An aspartate offers both its negative charge and its backbone to a binder at one site on a FecR protein domain-containing protein from Candidatus Lambdaproteobacteria. The sequence shown may be one domain of that target, and the binder is a 126-residue nanobody.

Target: MRQLLTAFFGLVVTAQSVFAAPKIATLVLLDPVVQVIRSGKVLDIHKQETEIFGSDRIETGPEGKAKLAFENGDVVYLGPNSAVDLSAEQGKEAMKIDLNLTGKLRALVNRRPDRSFQVRTVNAVVGVKGTDFVVEEAASQTRVATFNGLVALASAQNGQSVDVPAGKQGAISPSGEVMPLTEIAGDILSGVEIAGKKLSIEEAAGSKVAP

Starting nanobody: QVQLVESGGGLVQAGGSLRLSCAVSGRTSDIRTYGWFRQAPGKEREFVAGINVAVDKTYVADSAKGRFTISRDNAKNSVYLQMDSLKPEDTALYYCAAVERSTGVYGFRPEDFYYWGQGTQVTVSS

A model of the two together, with the target as the first chain:
Amino acid sequence: MRQLLTAFFGLVVTAQSVFAAPKIATLVLLDPVVQVIRSGKVLDIHKQETEIFGSDRIETGPEGKAKLAFENGDVVYLGPNSAVDLSAEQGKEAMKIDLNLTGKLRALVNRRPDRSFQVRTVNAVVGVKGTDFVVEEAASQTRVATFNGLVALASAQNGQSVDVPAGKQGAISPSGEVMPLTEIAGDILSGVEIAGKKLSIEEAAGSKVAP
Amino acid sequence: QVQLVESGGGLVQAGGSLRLSCAVSGRTSDIRTYGWFRQAPGKEREFVAGINVAVDKTYVADSAKGRFTISRDNAKNSVYLQMDSLKPEDTALYYCAAVERSTGVYGFRPEDFYYWGQGTQVTVSS
């Protein structure tokens, strides 16, 4: 009897050990120039709403706008010319959700002990708890404007950081230097404005109903 | 109103490992960053590793990269420094430090930290 067949047992490592991260959000198209990339492939999106998993990439074109409605009631608006890579990981104390951003987003994040929510750019890590804020990355500069709550803004490179309270804006230069706080720039909401009526629709705690 | 107490120091041979602990007590809800610093005789206090708990990000000084790891156990209110592949030049008094959230810009200089422990001695023999 040849043990080569049983060595076949001992050496087989199934590719089945790699699963996509769990469903974490529903994508709602606010403007049709939006793509979802999953496992390196562009999805054929025909519906207003699409399930989003923790390893998906969402891209918006020049006129593109999208809403991510998370299962926990958090909401992210992705502005034009933007991309976000999602990463979700079940930690010991909480599900960790990371958004790796190029371009601009606005997020309304609830206080949740069972989830942590972070936005990352090429040079910044943005930590939040119970906030309404905008993050914009352009030309390796990161800007953060806080409308409600307190946002932590940290350099990915040099350990500098600043807390950005409501009514203020922080920035990290292309070199990774954290700048002193300023007033909120007039242009920071461009492409990510939220109508008050759309927020009333979202009162159903992350309703999948779009504008 | 924050107190920090280090433990876990001692004598170890080169190539060995130690795990330092920092027990944190008092009003901790506003702490944004914990750091480990060290001071060898005749030298200035220098940064070793830090953790910004508001963004869950760690930083390690170049002299300790690949060898030292900072971590935190929120349930135990403790911060740890795992030190592996220890060298005689790692011999120093090790301090735990903390700083609250701030609208000012700060980093990992000793003057950026307000709360300090008393230190724990680490001695690495040849």

Numbering runs sequentially along each chain, not by an antibody scheme. Every structure here, and every gain, loss or tie, is computed rather than measured.

The aspartate is target D163. In the nanobody's CDR3 loop, R101 forms a salt bridge with it, while S102 and Y106 pair backbone to backbone with target D163 and S161. CDR1 also reaches S161, and CDR2 covers neighboring strands and a loop. Each candidate changes the template, meaning the best nanobody so far.

What happens with K57S and G107N? K57 in CDR2 rests against target V125 and A156, while G107 in CDR3 grazes target G159 and Q160.

Result: Predicted affinity is far lower, and no reliable binding arrangement emerges. Serine may be too short to reach, or asparagine may crowd a spot suited to glycine.

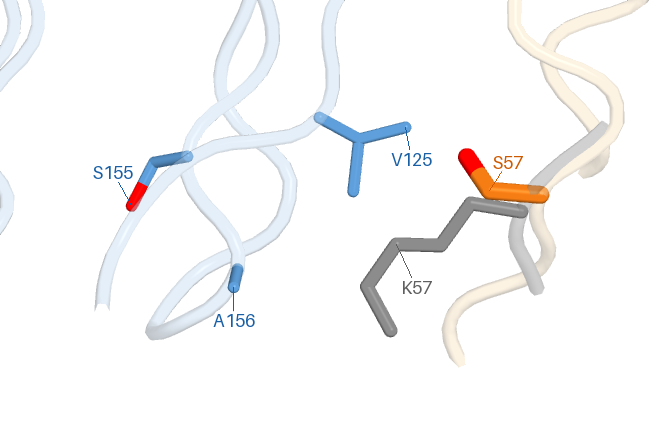
K57S near target V125, S155 and A156, with the old side chain gray, the new one orange and target residues blue. Throughout, dashed lines are the polar contacts of just the one model drawn; the discussion ignores those that don't recur across predictions.

How does T103R fare? This CDR3 threonine sits against target P165 and L181.

Result: Predicted binding is reduced. The arginine finds no stable contact, binder R101 loses its packing and salt bridge with target D163, and binder R32 loses its hydrogen bond to target S161. A long, charged side chain probably suits this nonpolar patch poorly.

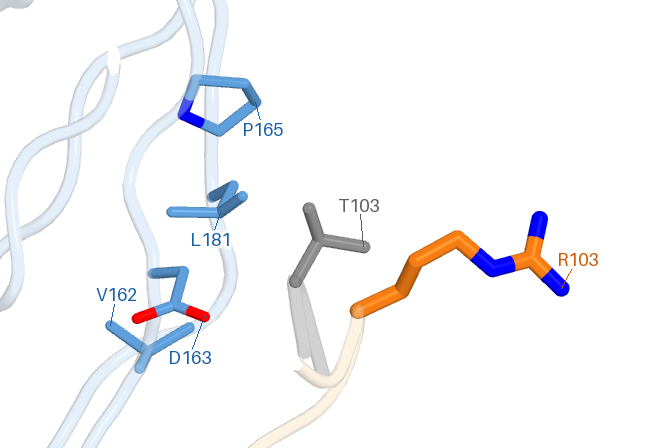
T103R with target V162, D163, P165 and L181.

What does one extra carbon do in V105L? The CDR3 valine nestles among target Q160, V162 and V178.

Result: The change is predicted to be strongly deleterious. The nanobody can no longer be placed with confidence, which suggests that the space fits valine's compact shape closely.

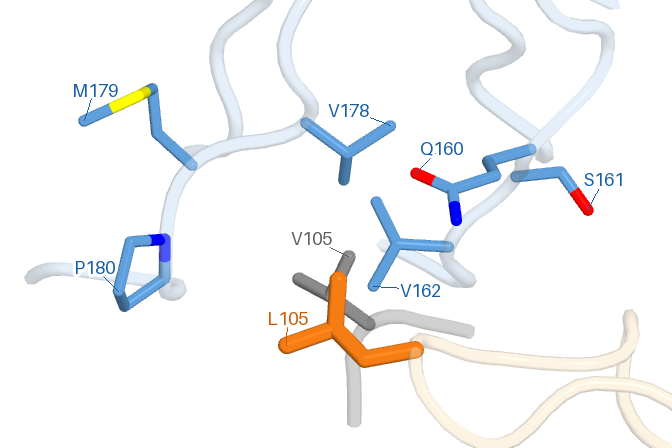
V105L with target Q160, V162, V178 and their neighbors.

What about A54Y with Y59N, both in CDR2? A54 lightly brushes target G127 and A152. Y59 hydrogen-bonds to the backbone of target S155 and lies against G159.

Result: The pair is computed to be highly unfavorable, with no dependable pose. Tyrosine may be too bulky at 54, or the ring may be missed at 59.

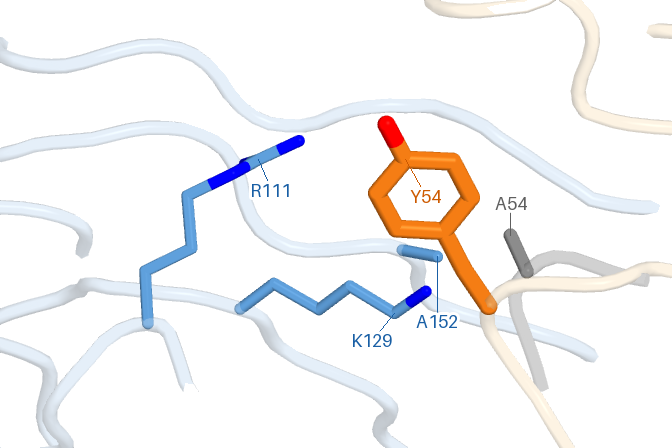
A54Y with target R111, K129 and A152.

Does R32A make a difference? This CDR1 arginine hydrogen-bonds to target S161.

Result: Predicted affinity is lower. Alanine makes no lasting contact and the nanobody shifts, so that binder V55, K57 and Y59 lose contacts with target A152, A156 and S155, respectively. The arginine seems to help position CDR2 as well as its own loop.

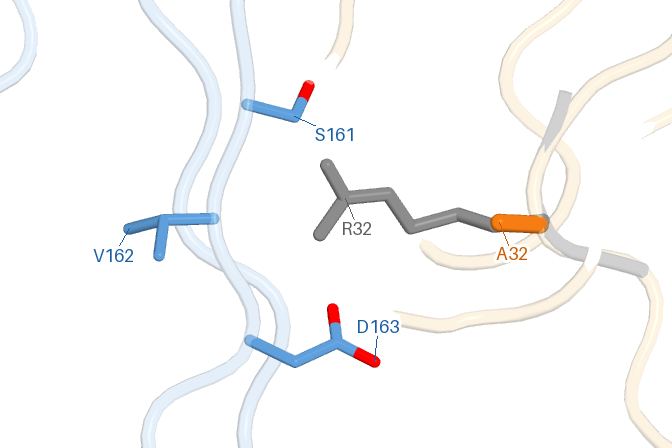
R32A with target S161, V162 and D163.

What follows from Y106A? This CDR3 tyrosine bonds through its backbone to the backbone of target S161.

Result: Predicted binding is sharply reduced, and the pose becomes uncertain. Alanine could make the same bond, so that contact does not explain the loss. Perhaps the larger side chain supports the loop's shape.

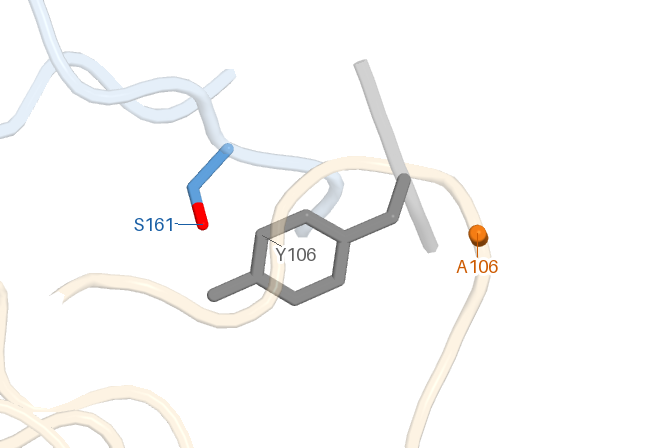
Y106A beside target S161.

How does a ring behave in R32Y? The change replaces the CDR1 arginine that bonds to target S161.

Result: Predicted affinity is much lower, with no convincing placement. Since alanine also falls short, the position probably calls for arginine's reach, charge or hydrogen bonding, beyond mere bulk.

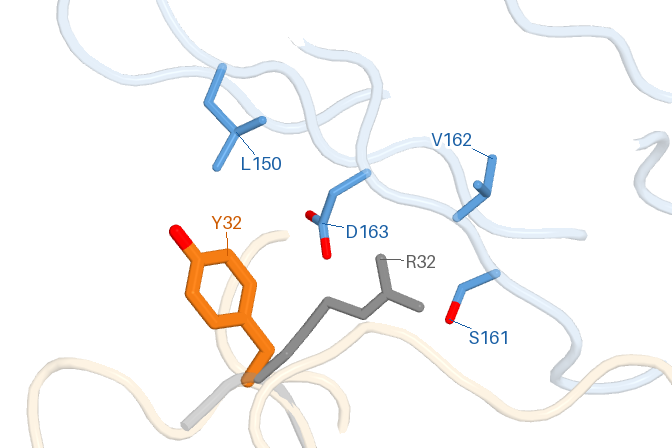
R32Y laid onto the template's pose, with target L150, S161, V162 and D163.

What if two tyrosines change, through Y59F and Y106N? Y59 contacts target S155 and G159, and Y106 pairs with the backbone of target S161.

Result: Together they are predicted to be very deleterious, leaving the pose unresolved. The missing hydroxyl at 59 could matter, as could the shorter side chain at 106.

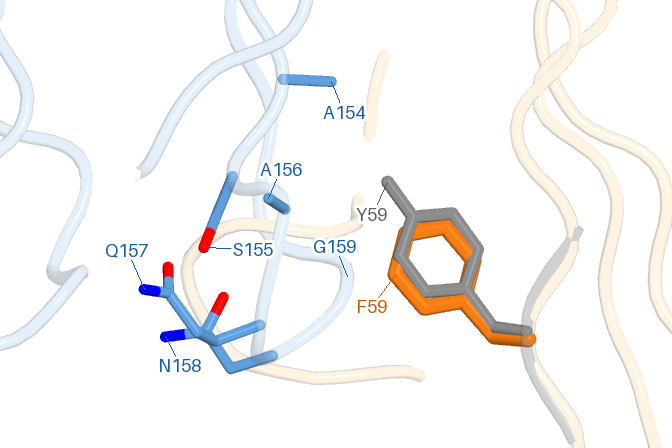
Y59F laid onto the template's pose, with target A154 through G159.

What is the effect of R101V? This CDR3 arginine lies along target L150 and D163, forming the salt bridge with the latter.

Result: Valine is computed to be strongly unfavorable, and no trustworthy pose remains. A short, neutral side chain cannot complement the aspartate's charge, which is the likely cause.

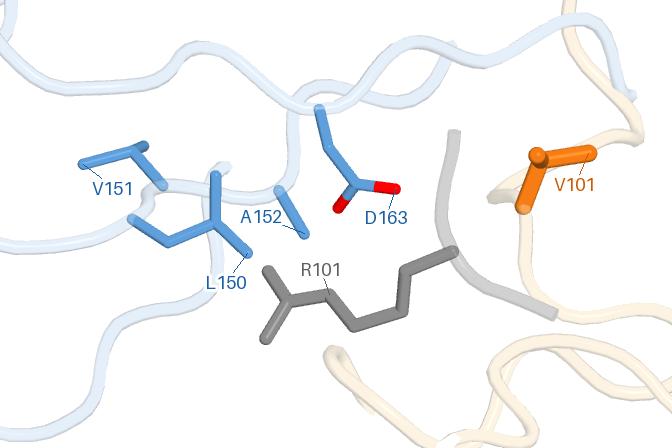
R101V laid onto the template's pose, with target L150, V151, A152 and D163.

Where do N52A and Y59D lead? In CDR2, N52 skims target A154 and S161, while Y59 meets target S155 and G159.

Result: Predicted binding is greatly reduced, without a settled pose. Every replacement of Y59 has accompanied a steep drop, hinting that tyrosine matters, but each came with a second change.

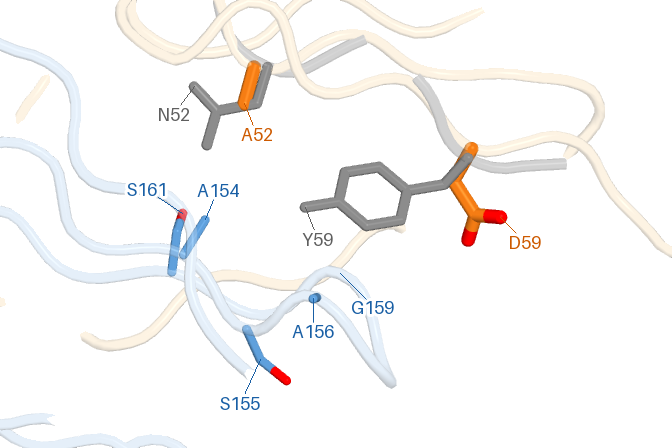
Y59D and N52A with target A154, S155, A156, G159 and S161.

What does F108L do? The CDR3 phenylalanine leans on target G159.

Result: Predicted affinity is higher, and this candidate becomes the template. Leucine leans on the same glycine, so the contacts do not explain the gain. A smaller nonpolar group may simply settle more easily against the loop.

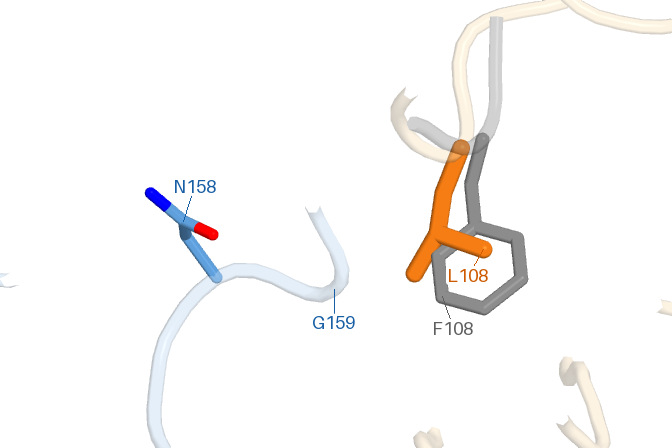
F108L with target N158 and G159.

How do A54T and V105I play out? A54 just reaches target G127 and A152, and V105 sits among target Q160, V162 and V178.

Result: Predicted affinity is far lower, and the nanobody has no clear placement. The earlier leucine result makes crowding at 105 plausible, although threonine at 54 may contribute.

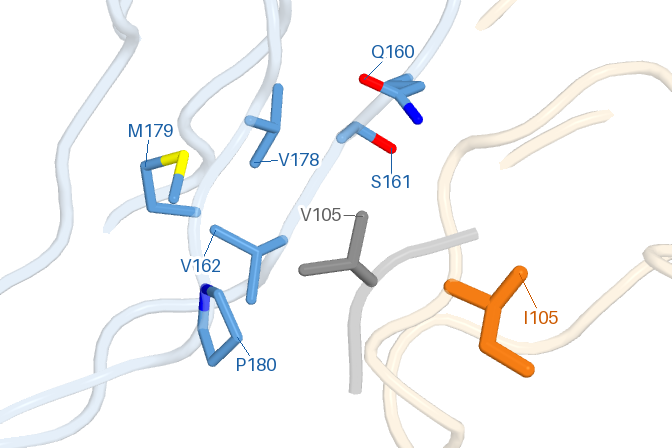
V105I laid onto the template's pose, with target Q160, V162, V178 and their neighbors.

What comes of a more hydrophobic CDR2, with A54I and D56F? A54 brushes target G127 and A152. D56, salt-bridged to target K96 at the start, only grazes K96 and Q118 in the template.

Result: The pair is predicted to be beneficial, and both changes carry forward. I54 presses on target A152, while F56 lightly touches target S116 and Q118. Binder Y59 gains contact with target Q157 and N158, and binder T103 with target D163, though binder V55 loses its packing on target A152 and A154. Better nonpolar coverage may be responsible, but neither change is tested alone.

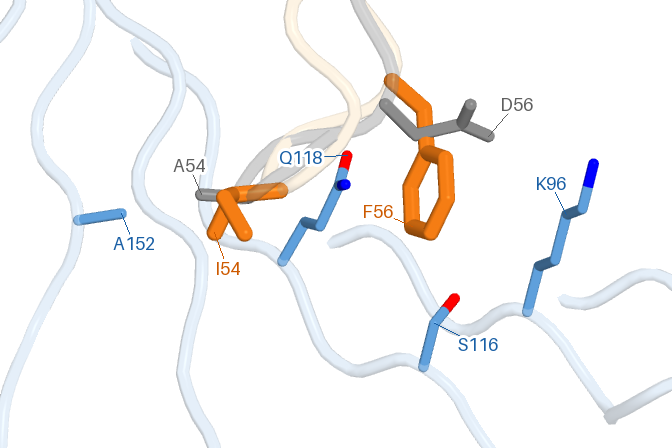
D56F and A54I with target K96, S116, Q118 and A152.

Does the added methyl of S102T matter? This CDR3 serine pairs with the backbone of target D163.

Result: The change is computed to be unfavorable. The backbone bond survives, so the contacts offer no explanation. Threonine's branch might strain the loop.

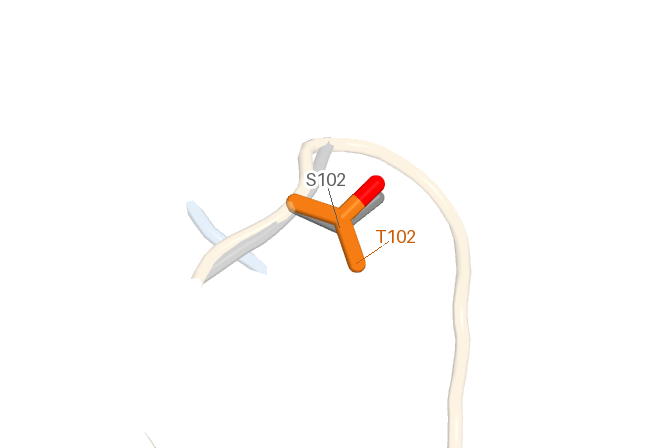
S102T, with no target residue near enough to be drawn.

What about Y106R with L108I? In CDR3, Y106 pairs with the backbone of target S161, and L108 rests on target G159.

Result: Predicted binding is essentially unchanged, so the template stays. Both contacts persist. Binder K57 gains a hydrogen bond to the backbone of target A156, while binder T103 loses contact with target D163. A long side chain at 106 may be able to stand in for the ring.

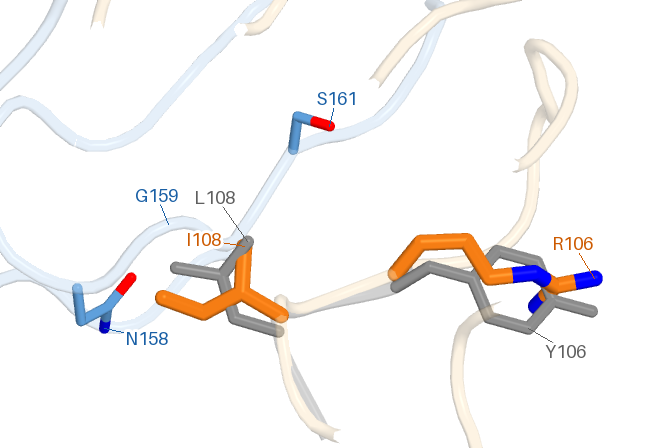
Y106R and L108I with target N158, G159 and S161.

What do N52D and G104T bring? N52 in CDR2 skims target A154 and S161, and G104 in CDR3 skims target S161 and V162.

Result: Predicted binding is improved, and both changes enter the template. Their own contacts stay faint, but binder R32 trades its bond to target S161 for bonds to the backbone of L153 and V162, plus packing on A152. Binder Y59 loses its bond to target S155 and its contact with Q157. The new aspartate might steer R32 by charge, or the threonine might stiffen CDR3.

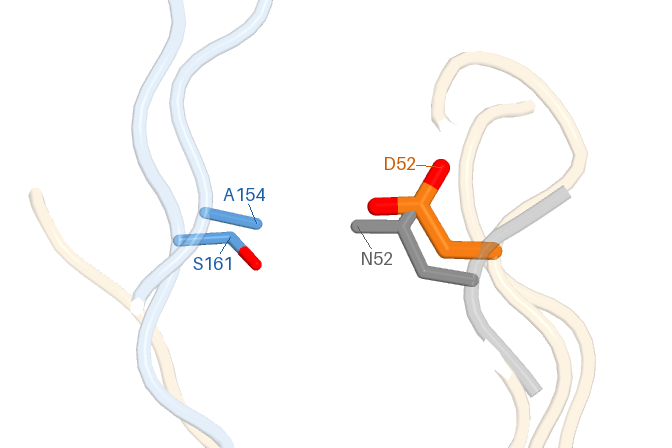
N52D with target A154 and S161.

How does the template respond to D52E and V105P? D52 lightly touches target A154 and S161, while V105 fits against target Q160, V162 and V178.

Result: The combination is predicted to be strongly deleterious. P105 retains only target V178, and E52 merely grazes target S161. Binder R32 loses target A152 and L153, and binder V55 loses its backbone bond to target Q118. Proline may distort CDR3, or the longer glutamate may displace R32.

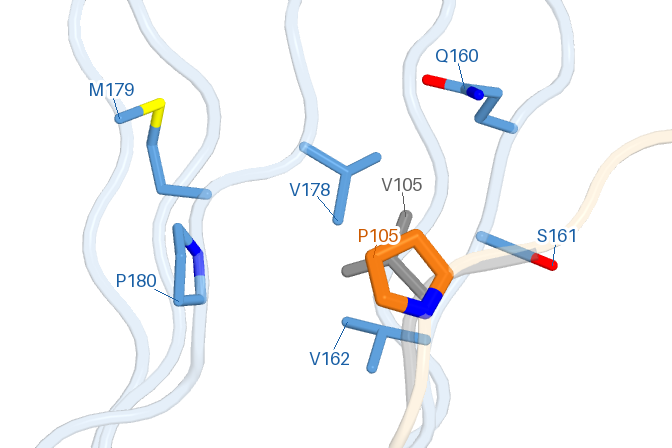
V105P with target Q160, V162, V178 and their neighbors.

The best design overall carries N52D, A54I, D56F, G104T and F108L. Its predicted affinity is far higher than that of the starting nanobody, and its interface is modelled with confidence.

Final nanobody: QVQLVESGGGLVQAGGSLRLSCAVSGRTSDIRTYGWFRQAPGKEREFVAGIDVIVFKTYVADSAKGRFTISRDNAKNSVYLQMDSLKPEDTALYYCAAVERSTTVYGLRPEDFYYWGQGTQVTVSS

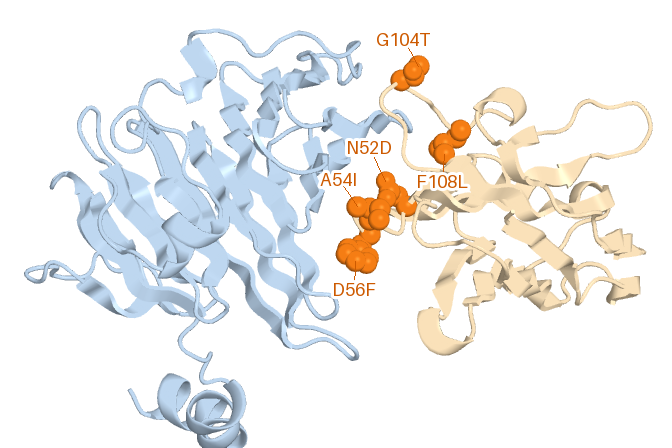
The final complex, with the target pale blue, the nanobody pale orange and side chains that differ from the start as orange spheres.

The predictions favor a binder that pairs its backbone at 102 and 106 with target D163 and S161, and brings two arginines, R32 and R101, to D163. Both form salt bridges with it in the final model. Around that core they favor serine at 102, threonine at 103 against target P165 and L181, valine at 105 against target V162 and V178, a long side chain at 106, and leucine over phenylalanine at 108.

In CDR2, they favor hydrophobic residues at 54 and 56, taken together, and aspartate at 52 when paired with threonine at 104 in CDR3. Binder V55, K57 and Y59 complete the modelled interface and look worth keeping, though none is tested alone. The predictions argue against replacing either arginine, enlarging 102 or 105, putting a long charged residue at 103, or cutting 106 short.